# A Nanobody on a Mixed Helix-and-Strand Surface of a UPF0102 Protein

## The target and its site

The target is the UPF0102 protein MBAV_006537 from Magnetobacterium, a member of a family whose label marks it as uncharacterized. The chain studied here may be one domain of the full protein.

Target sequence: MVKRLLIGKYGEWVAMGYLKDLGYMIVERNYKNEAGEIDIIARDGQTVVFVEVKTRRSDTFGQPVEAITYRKRKKILNTALLYMQGLTPEPPARFDVISVKLTDNNSSTGYKKTLRHIKDAFEL

The binder is a nanobody, a single antibody domain that reads its target mainly through three loops, CDR1, CDR2 and CDR3. Its residues are numbered sequentially along the chain.

Starting nanobody sequence: QVQLVESGGGLVQAGGSLRLSCAASGFDDDIQASAWYRQAPGKEREWVAAIDVDDGDTKYADSVKGRFTISRDNAKNTVYLQMNSLKPEDTAVYYCYVFSGDRYWGQGTQVTVSA

Backbone model:
Amino acid sequence: MVKRLLIGKYGEWVAMGYLKDLGYMIVERNYKNEAGEIDIIARDGQTVVFVEVKTRRSDTFGQPVEAITYRKRKKILNTALLYMQGLTPEPPARFDVISVKLTDNNSSTGYKKTLRHIKDAFEL
Amino acid sequence: QVQLVESGGGLVQAGGSLRLSCAASGFDDDIQASAWYRQAPGKEREWVAAIDVDDGDTKYADSVKGRFTISRDNAKNTVYLQMNSLKPEDTAVYYCYVFSGDRYWGQGTQVTVSA
């Protein structure tokens, strides 16, 4: 069983719970179309929020969370634009990044989780 | 030891006001978000309001918009819920909630709004 694949899904689950507790509505998870994938689609009131989740374990030499590359940004933008074409009237939209850092807990209770939510991380 | 201590509940007549407080202590990690939930007798716990600690953004359930205000004193690690124009349907146990890597719940404080 590949624990690293489970860590990524766990990070997305943490991010989704955080968004719900802040009053967002979760619309889609792991959305795919011909242009690419988006981890979470949520609503903040009338605004559609496209969320990319980055999950890391903190025991990898203290390396920082990698920035989203220009190519990845374009792929996310194109995926979102196709999603938005199906909505009438077109609502306001934004892109957010949620970074989830998992630190091994010396206790029996699992991971400590550190979350950063970067709103409007890049433009449409 | 993580502690969340709610205060400010009580009995009030309809149209009145209460201010709830939730003091947080013992957290190793930074607090990222605070919220209030409530649970009326025989009903499920429902989300009421939340505040993002980093940018101060606030959100409210439709049933309380315009009447309730969530706020936070970062120096005291305390979140508040100002409840105005109270209605009998606001009667519930109000729970403080904090997200700091994990989810933490307070013990609850009773708010009773009489007609």

The site combines three kinds of surface. Target helices supply W13, V14, G17, Y18, D21 and L22; strands supply D44 and the run from Y111 to R116; loops add G23, Y24 and K119. Greasy and aromatic side chains thus lie close to acids (D21, D44) and to a strongly basic group (K112, K113, R116, K119).

The starting nanobody addresses each part. Its A33 and A50 pack on target L22, and its F99 on target Y18 and L115. Binder Y37, W47, Y97 and R103 all engage target D21, the last through a salt bridge. Binder D52, D55 and D57 pair with target K119, K59 pairs with target D44, and D102 pairs with target K113.

Structures and effects on binding alike are computed here; no experiment stands behind them, and whether any of these nanobodies really binds is unknown. Each candidate is compared with the baseline, the best design so far.

## The charged edge of CDR2

The first candidate carries D57E, in CDR2. If we introduce this mutation, what we should see, by prediction, is steady binding. Binder D57 forms a salt bridge with target K119 while lying near the like-charged D44, and E57 does both as well. The acid is kept and only its reach grows, which probably explains the small effect. The baseline stays as it was.

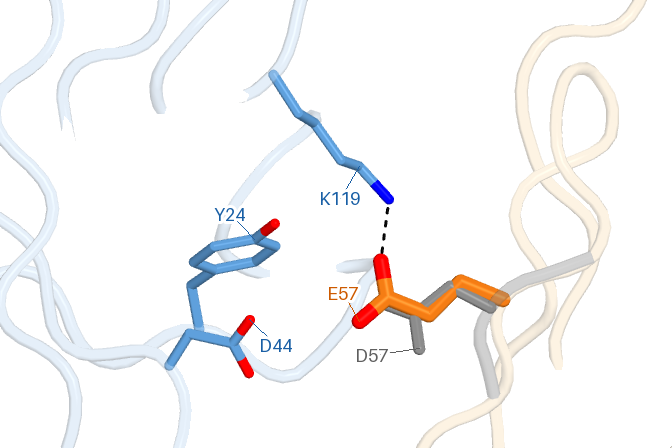
D57E in the binder, old side chain gray and new one orange, beside target residues Y24, D44 and K119 in blue. These views use one predicted model apiece and draw its polar contacts as dashes; the text follows the consensus of the predictions, so the two can differ.

## From the base of CDR1 to the tip of CDR3

The next candidate combines A33Y and A35D in CDR1, D55P in CDR2 and Y97R in CDR3. Seemingly, this variant's predicted affinity for the target is lower than the baseline's. In the baseline, binder A33 packs on target L22, A35 lies at the margin of D21, D55 pairs with K119, and Y97 hydrogen-bonds to D21. The model finds no dependable placement for the variant, so its new contacts cannot be read. D55P does remove a charge that faces K119, but the four changes cannot be separated. The baseline is retained.

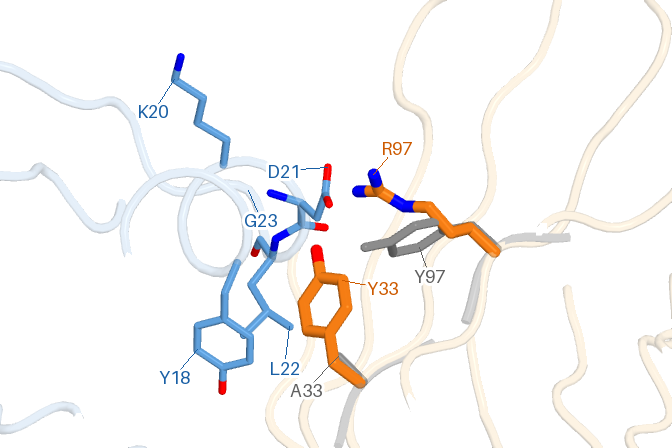
A33Y and Y97R, laid onto the earlier design's pose, near target residues Y18, K20, D21, L22 and G23.

D102Y follows, in CDR3. Relative to the baseline, it is predicted to disfavor complex formation with the target. Binder D102 forms a salt bridge with target K113; the pose of the Y102 variant is too uncertain to show what replaces it. Tyrosine carries no negative charge to offer the lysine, a likely reason for the loss. D102 stays.

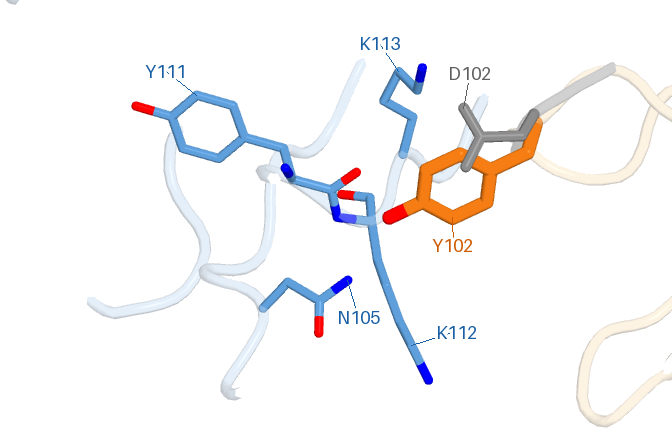
D102Y, laid onto the earlier design's pose, near target residues N105, Y111, K112 and K113.

Another candidate carries A35Y alone, in CDR1. If we introduce it, what we should see is looser binding, according to the model. The small A35 only grazes target D21, and with Y35 the complex has no trustworthy arrangement. A plausible reading is that the large ring does not fit where a methyl group did. The baseline keeps A35.

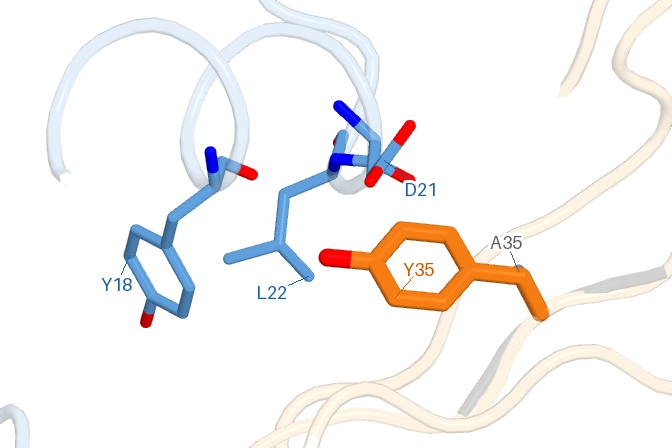
A35Y, laid onto the earlier design's pose, near target residues Y18, D21 and L22.

R103D changes the far end of CDR3. Seemingly, the variant's modelled affinity for the target is lower than the baseline's. Binder R103 forms a salt bridge with target D21. The mutation reverses the charge and would set acid against acid, which probably accounts for the result, although the variant's own pose is unreliable. R103 is kept.

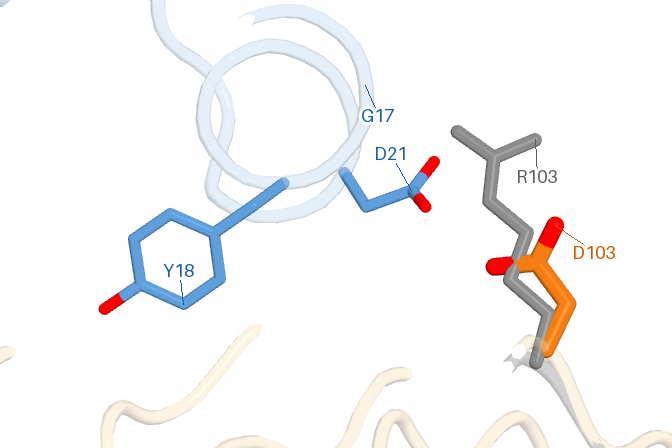
R103D, laid onto the earlier design's pose, near target residues G17, Y18 and D21.

A four-part candidate brings together A35H in CDR1, K59V in CDR2, and G101K and R103H in CDR3. Relative to the baseline, the set is predicted to disfavor complex formation with the target. Binder K59 packs on target G23, Y24 and D44 and forms a salt bridge with D44; R103 pairs with D21; A35 and G101 make only marginal contact, with D21 and K113. Valine at 59 cannot pair with D44, but the share of each mutation in the loss remains unknown, and the modelled pose is not firm enough to help. Nothing is carried forward.

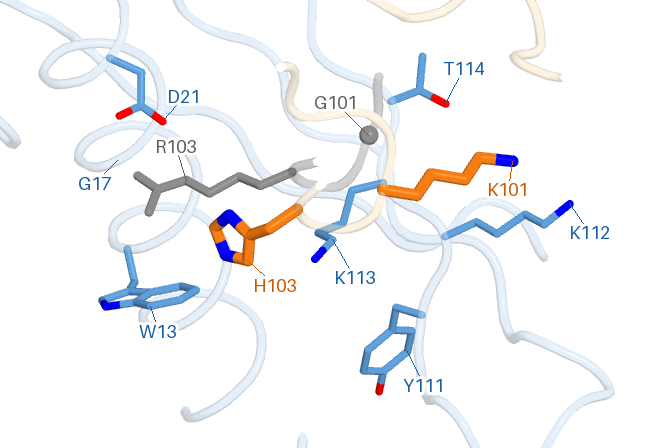
R103H and G101K, laid onto the earlier design's pose, near target residues W13, G17, D21, Y111, K112, K113 and T114.

The following candidate joins D28E and A33W in CDR1, K59Y in CDR2 and D102E in CDR3. If we introduce all four, what we should see, by prediction, is looser binding. Binder D28 has no lasting contact with the target, whereas A33 packs on L22, K59 pairs with D44 and D102 pairs with K113. D28E and D102E preserve charge; A33W adds much bulk, and K59Y removes a positive charge. These last two are the more drastic changes, but no single one can be blamed, and the new contacts are unresolved. The baseline is unchanged.

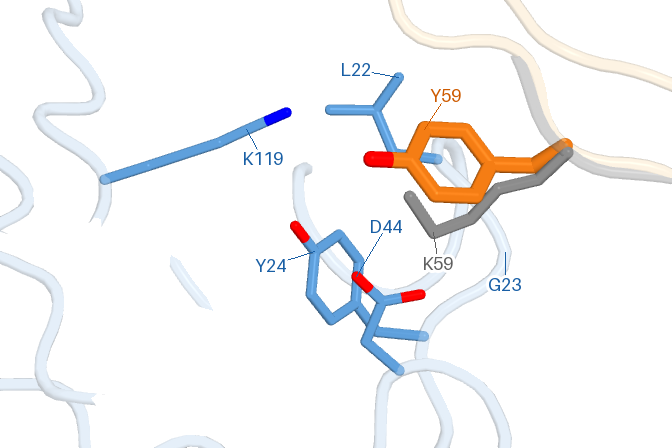
K59Y, laid onto the earlier design's pose, near target residues L22, G23, Y24, D44 and K119.

G101F, in CDR3, is tested by itself. Seemingly, the variant's computed affinity for the target is lower than the baseline's. Binder G101 has no side chain and only skims target K113. Phenylalanine brings a large ring, and the likely difficulty is making room for it, though the model gives no settled pose in which to check. G101 remains.

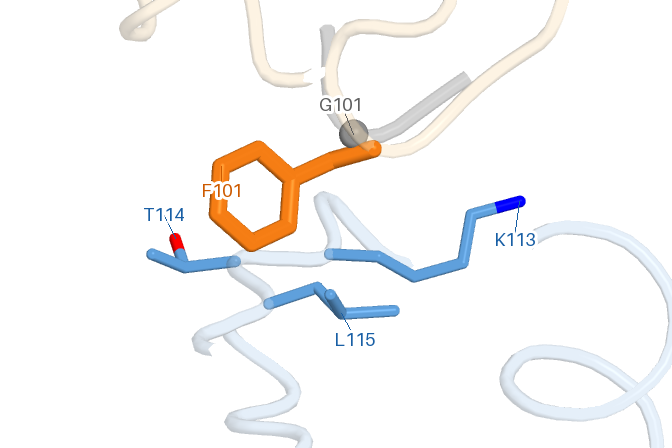
G101F, laid onto the earlier design's pose, near target residues K113, T114 and L115.

The next set is D28E, A33P and A35K in CDR1 with G101Y in CDR3. Relative to the baseline, it is expected to disfavor complex formation with the target. The baseline's packing of binder A33 on target L22 is the main contact at stake, since D28, A35 and G101 contribute little directly. A35K and G101Y both put large side chains where small ones sit, which may be part of the cause, but the mutations are not separated and the pose is again doubtful. The baseline stands.

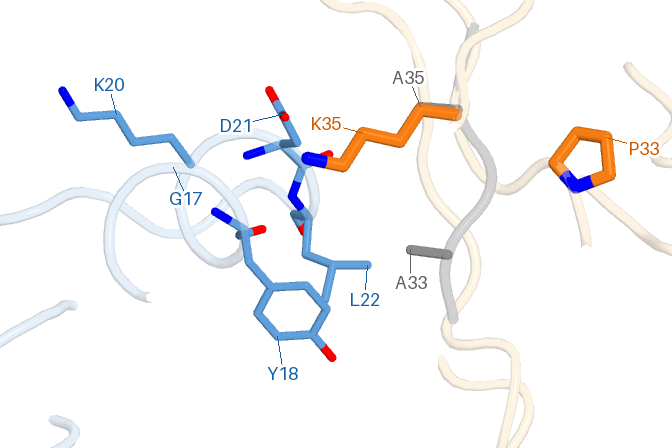
A35K and A33P, laid onto the earlier design's pose, near target residues G17, Y18, K20, D21 and L22.

S100T is a modest change in CDR3, from one small hydroxyl-bearing residue to another. If we introduce it, what we should see is much tighter binding, by prediction. Binder S100 has no steady contact with the target; at T100 the backbone hydrogen-bonds to the backbone of target L115. Elsewhere, binder D29 now packs on target T114, Q32 packs on Y18, and D102 hydrogen-bonds to the backbone of K113. Threonine's extra methyl group may help steady the loop, but the contacts do not prove it. S100T enters the baseline.

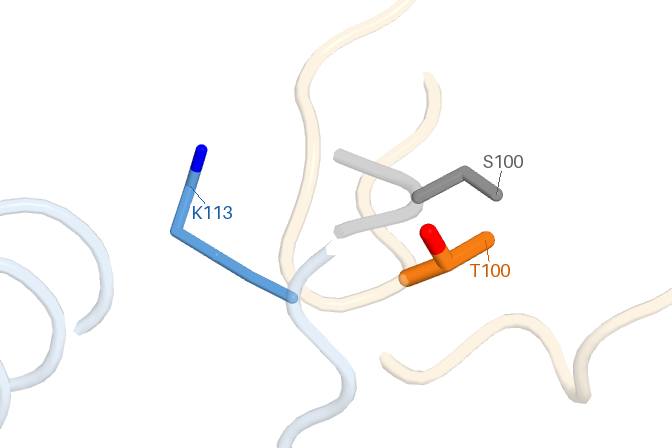
S100T in CDR3, with target residue K113.

## The outer part of CDR1

Q32K replaces a neutral polar side chain in CDR1 with a positively charged one. Seemingly, the variant's predicted affinity for the target is higher than the baseline's. The contacts do not explain why. Binder Q32 packs on target Y18 and L115 and hydrogen-bonds to the backbone of H117, while K32 only brushes Y18 and L115. The backbone hydrogen bond between binder T100 and target L115 disappears too. K32 nevertheless joins the baseline.

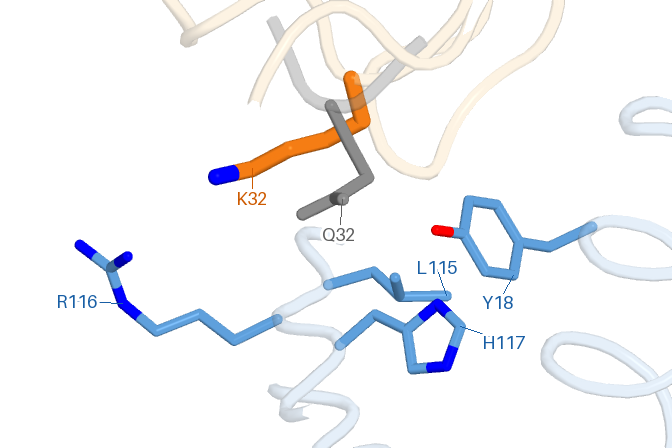
Q32K in CDR1, near target residues Y18, L115, R116 and H117.

A combined candidate holds D30E, K32F and A33V in CDR1 and D54G in CDR2. Relative to the baseline, it is predicted to favor complex formation with the target. Binder E30 now packs on target T114 and forms a salt bridge with R116, where D30 had no steady contact. F32 packs on K113, T114 and L115, and V33 reaches Y18 and D21 as well as L22. Binder D52 gains a hydrogen bond to Y18 and packing on Y18 and L22. In exchange, binder D29 loses its salt bridge with K112 and its packing on T114, and Y37 loses its hydrogen bond to D21. Position 54 touches nothing steadily before or after. Added greasy surface and a new charge pair plausibly outweigh the losses, but the gain belongs to the set. All four mutations are carried forward.

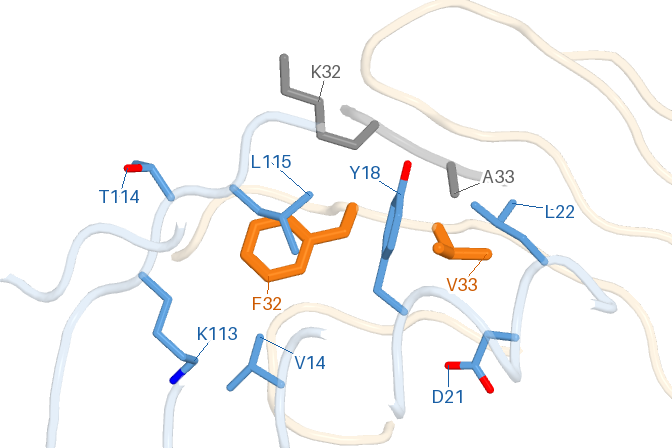
K32F and A33V in CDR1, near target residues V14, Y18, D21, L22, K113, T114 and L115.

D29I swaps an acid in CDR1 for a greasy side chain. If we introduce it, what we should see, in the model, is steady binding. Binder D29 lightly touches target Y111, K112 and K113; I29 packs on K112. Better packing may simply offset the loss of a negative charge near lysines. The baseline keeps D29.

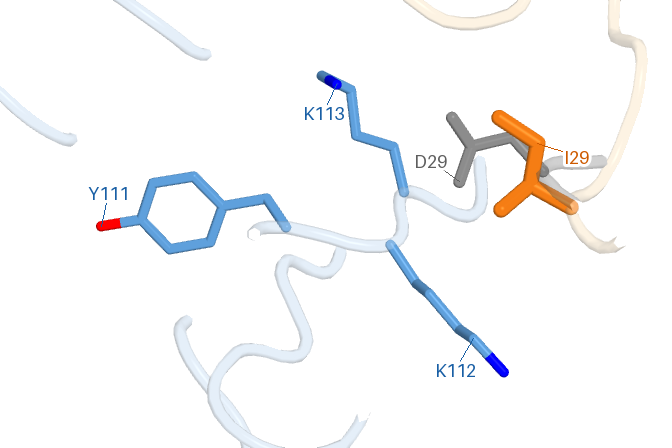
D29I, near target residues Y111, K112 and K113.

## The inner face of CDR1 and CDR2

V33K returns to the inner part of CDR1. Seemingly, the variant's modelled affinity for the target is far lower than the baseline's. Binder V33 packs on target Y18, D21 and L22. Lysine could in principle attract D21, yet it is long and charged where a compact greasy side chain fits, and that mismatch is the likelier reason. No credible pose emerges with K33. V33 stays.

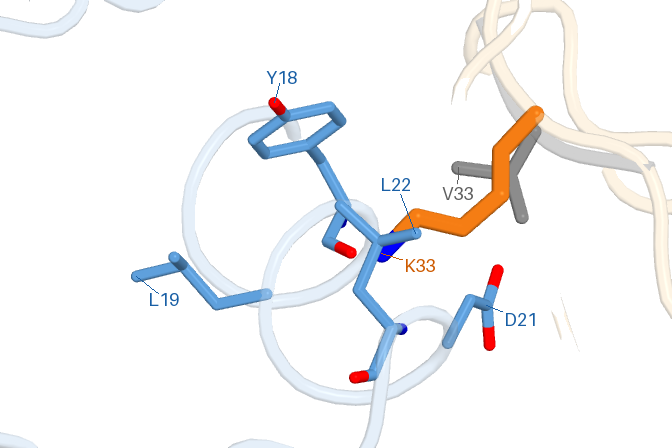
V33K, laid onto the earlier design's pose, near target residues Y18, L19, D21 and L22.

D52G removes a whole side chain from CDR2. Relative to the baseline, it is predicted to leave complex formation with the target unaffected. Binder D52 hydrogen-bonds to target Y18 and packs on Y18 and L22, whereas G52 scarcely meets L22. Elsewhere, binder D29 gains a hydrogen bond to the backbone of K113 and F32 packs on V14, though K59 now lies near the like-charged K119. The new contacts may compensate for the lost ones. D52 remains in the baseline.

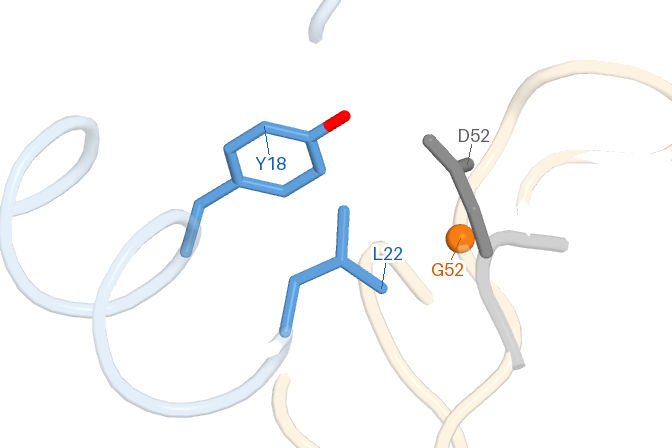
D52G in CDR2, near target residues Y18 and L22.

## The glycine in CDR3

G101R places a long, positively charged side chain in CDR3. If we introduce it, what we should see, by prediction, is far looser binding. Binder G101 just grazes target V14 and K113, and R101 yields no pose worth interpreting. Bulk is the simplest explanation, since the neutral G101F is also predicted to weaken binding; positive charge near K113 may add to the problem. G101 is retained.

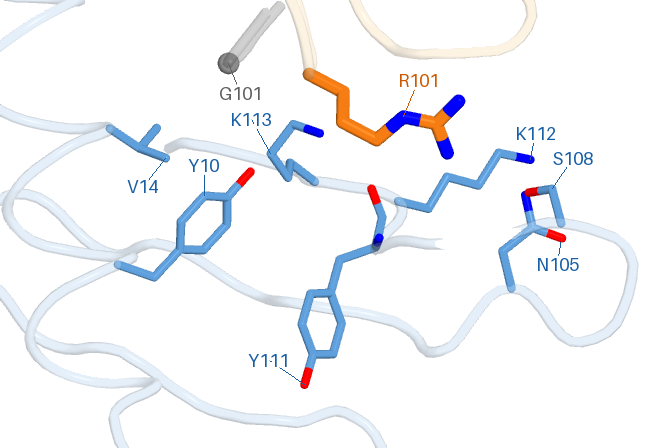
G101R, laid onto the earlier design's pose, near target residues Y10, V14, N105, S108, Y111, K112 and K113.

## The complete interface

The best design is therefore the baseline that carries D30E, Q32F, A33V, D54G and S100T relative to the start. Its predicted binding is far stronger than the starting nanobody's, and its modelled interface is confident.

Final nanobody sequence: QVQLVESGGGLVQAGGSLRLSCAASGFDDEIFVSAWYRQAPGKEREWVAAIDVGDGDTKYADSVKGRFTISRDNAKNTVYLQMNSLKPEDTAVYYCYVFTGDRYWGQGTQVTVSA

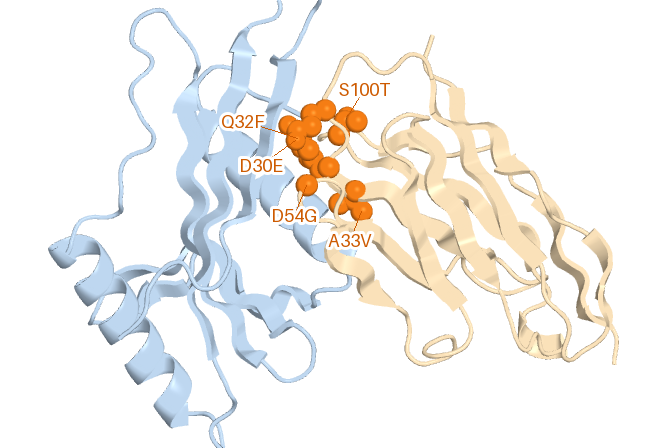
The whole final complex, target pale blue and binder pale orange, with the side chains that differ from the start as orange spheres.

## What this target wants from a binder

The predictions favor a compact greasy center with charge pairs around it. Against target Y18, D21 and L22, binder position 33 suits a small or medium greasy side chain such as valine; lysine there is strongly disfavored. Position 32 appears to suit phenylalanine against K113, T114 and L115, and E30 can pair with R116, though their gains were seen only in combination.

Around that center, the target's charges call for their opposites. D102 suits K113 and should not become tyrosine; R103 suits D21 and should not become an acid. An acid at 57, either aspartate or glutamate, serves K119. K59, paired with D44, looks worth keeping, although it was replaced only within losing sets. W47 and Y97 also meet D21, but neither was tested alone.

Small residues matter too. Tyrosine at 35 and phenylalanine or arginine at 101 are predicted to weaken binding, so both positions are best left small. Threonine at 100 is strongly favored over serine, even though its backbone hydrogen bond does not persist in later designs. Positions 29 and 52 are more forgiving: isoleucine and glycine, respectively, are tolerated there. A visible contact is thus not always an essential one.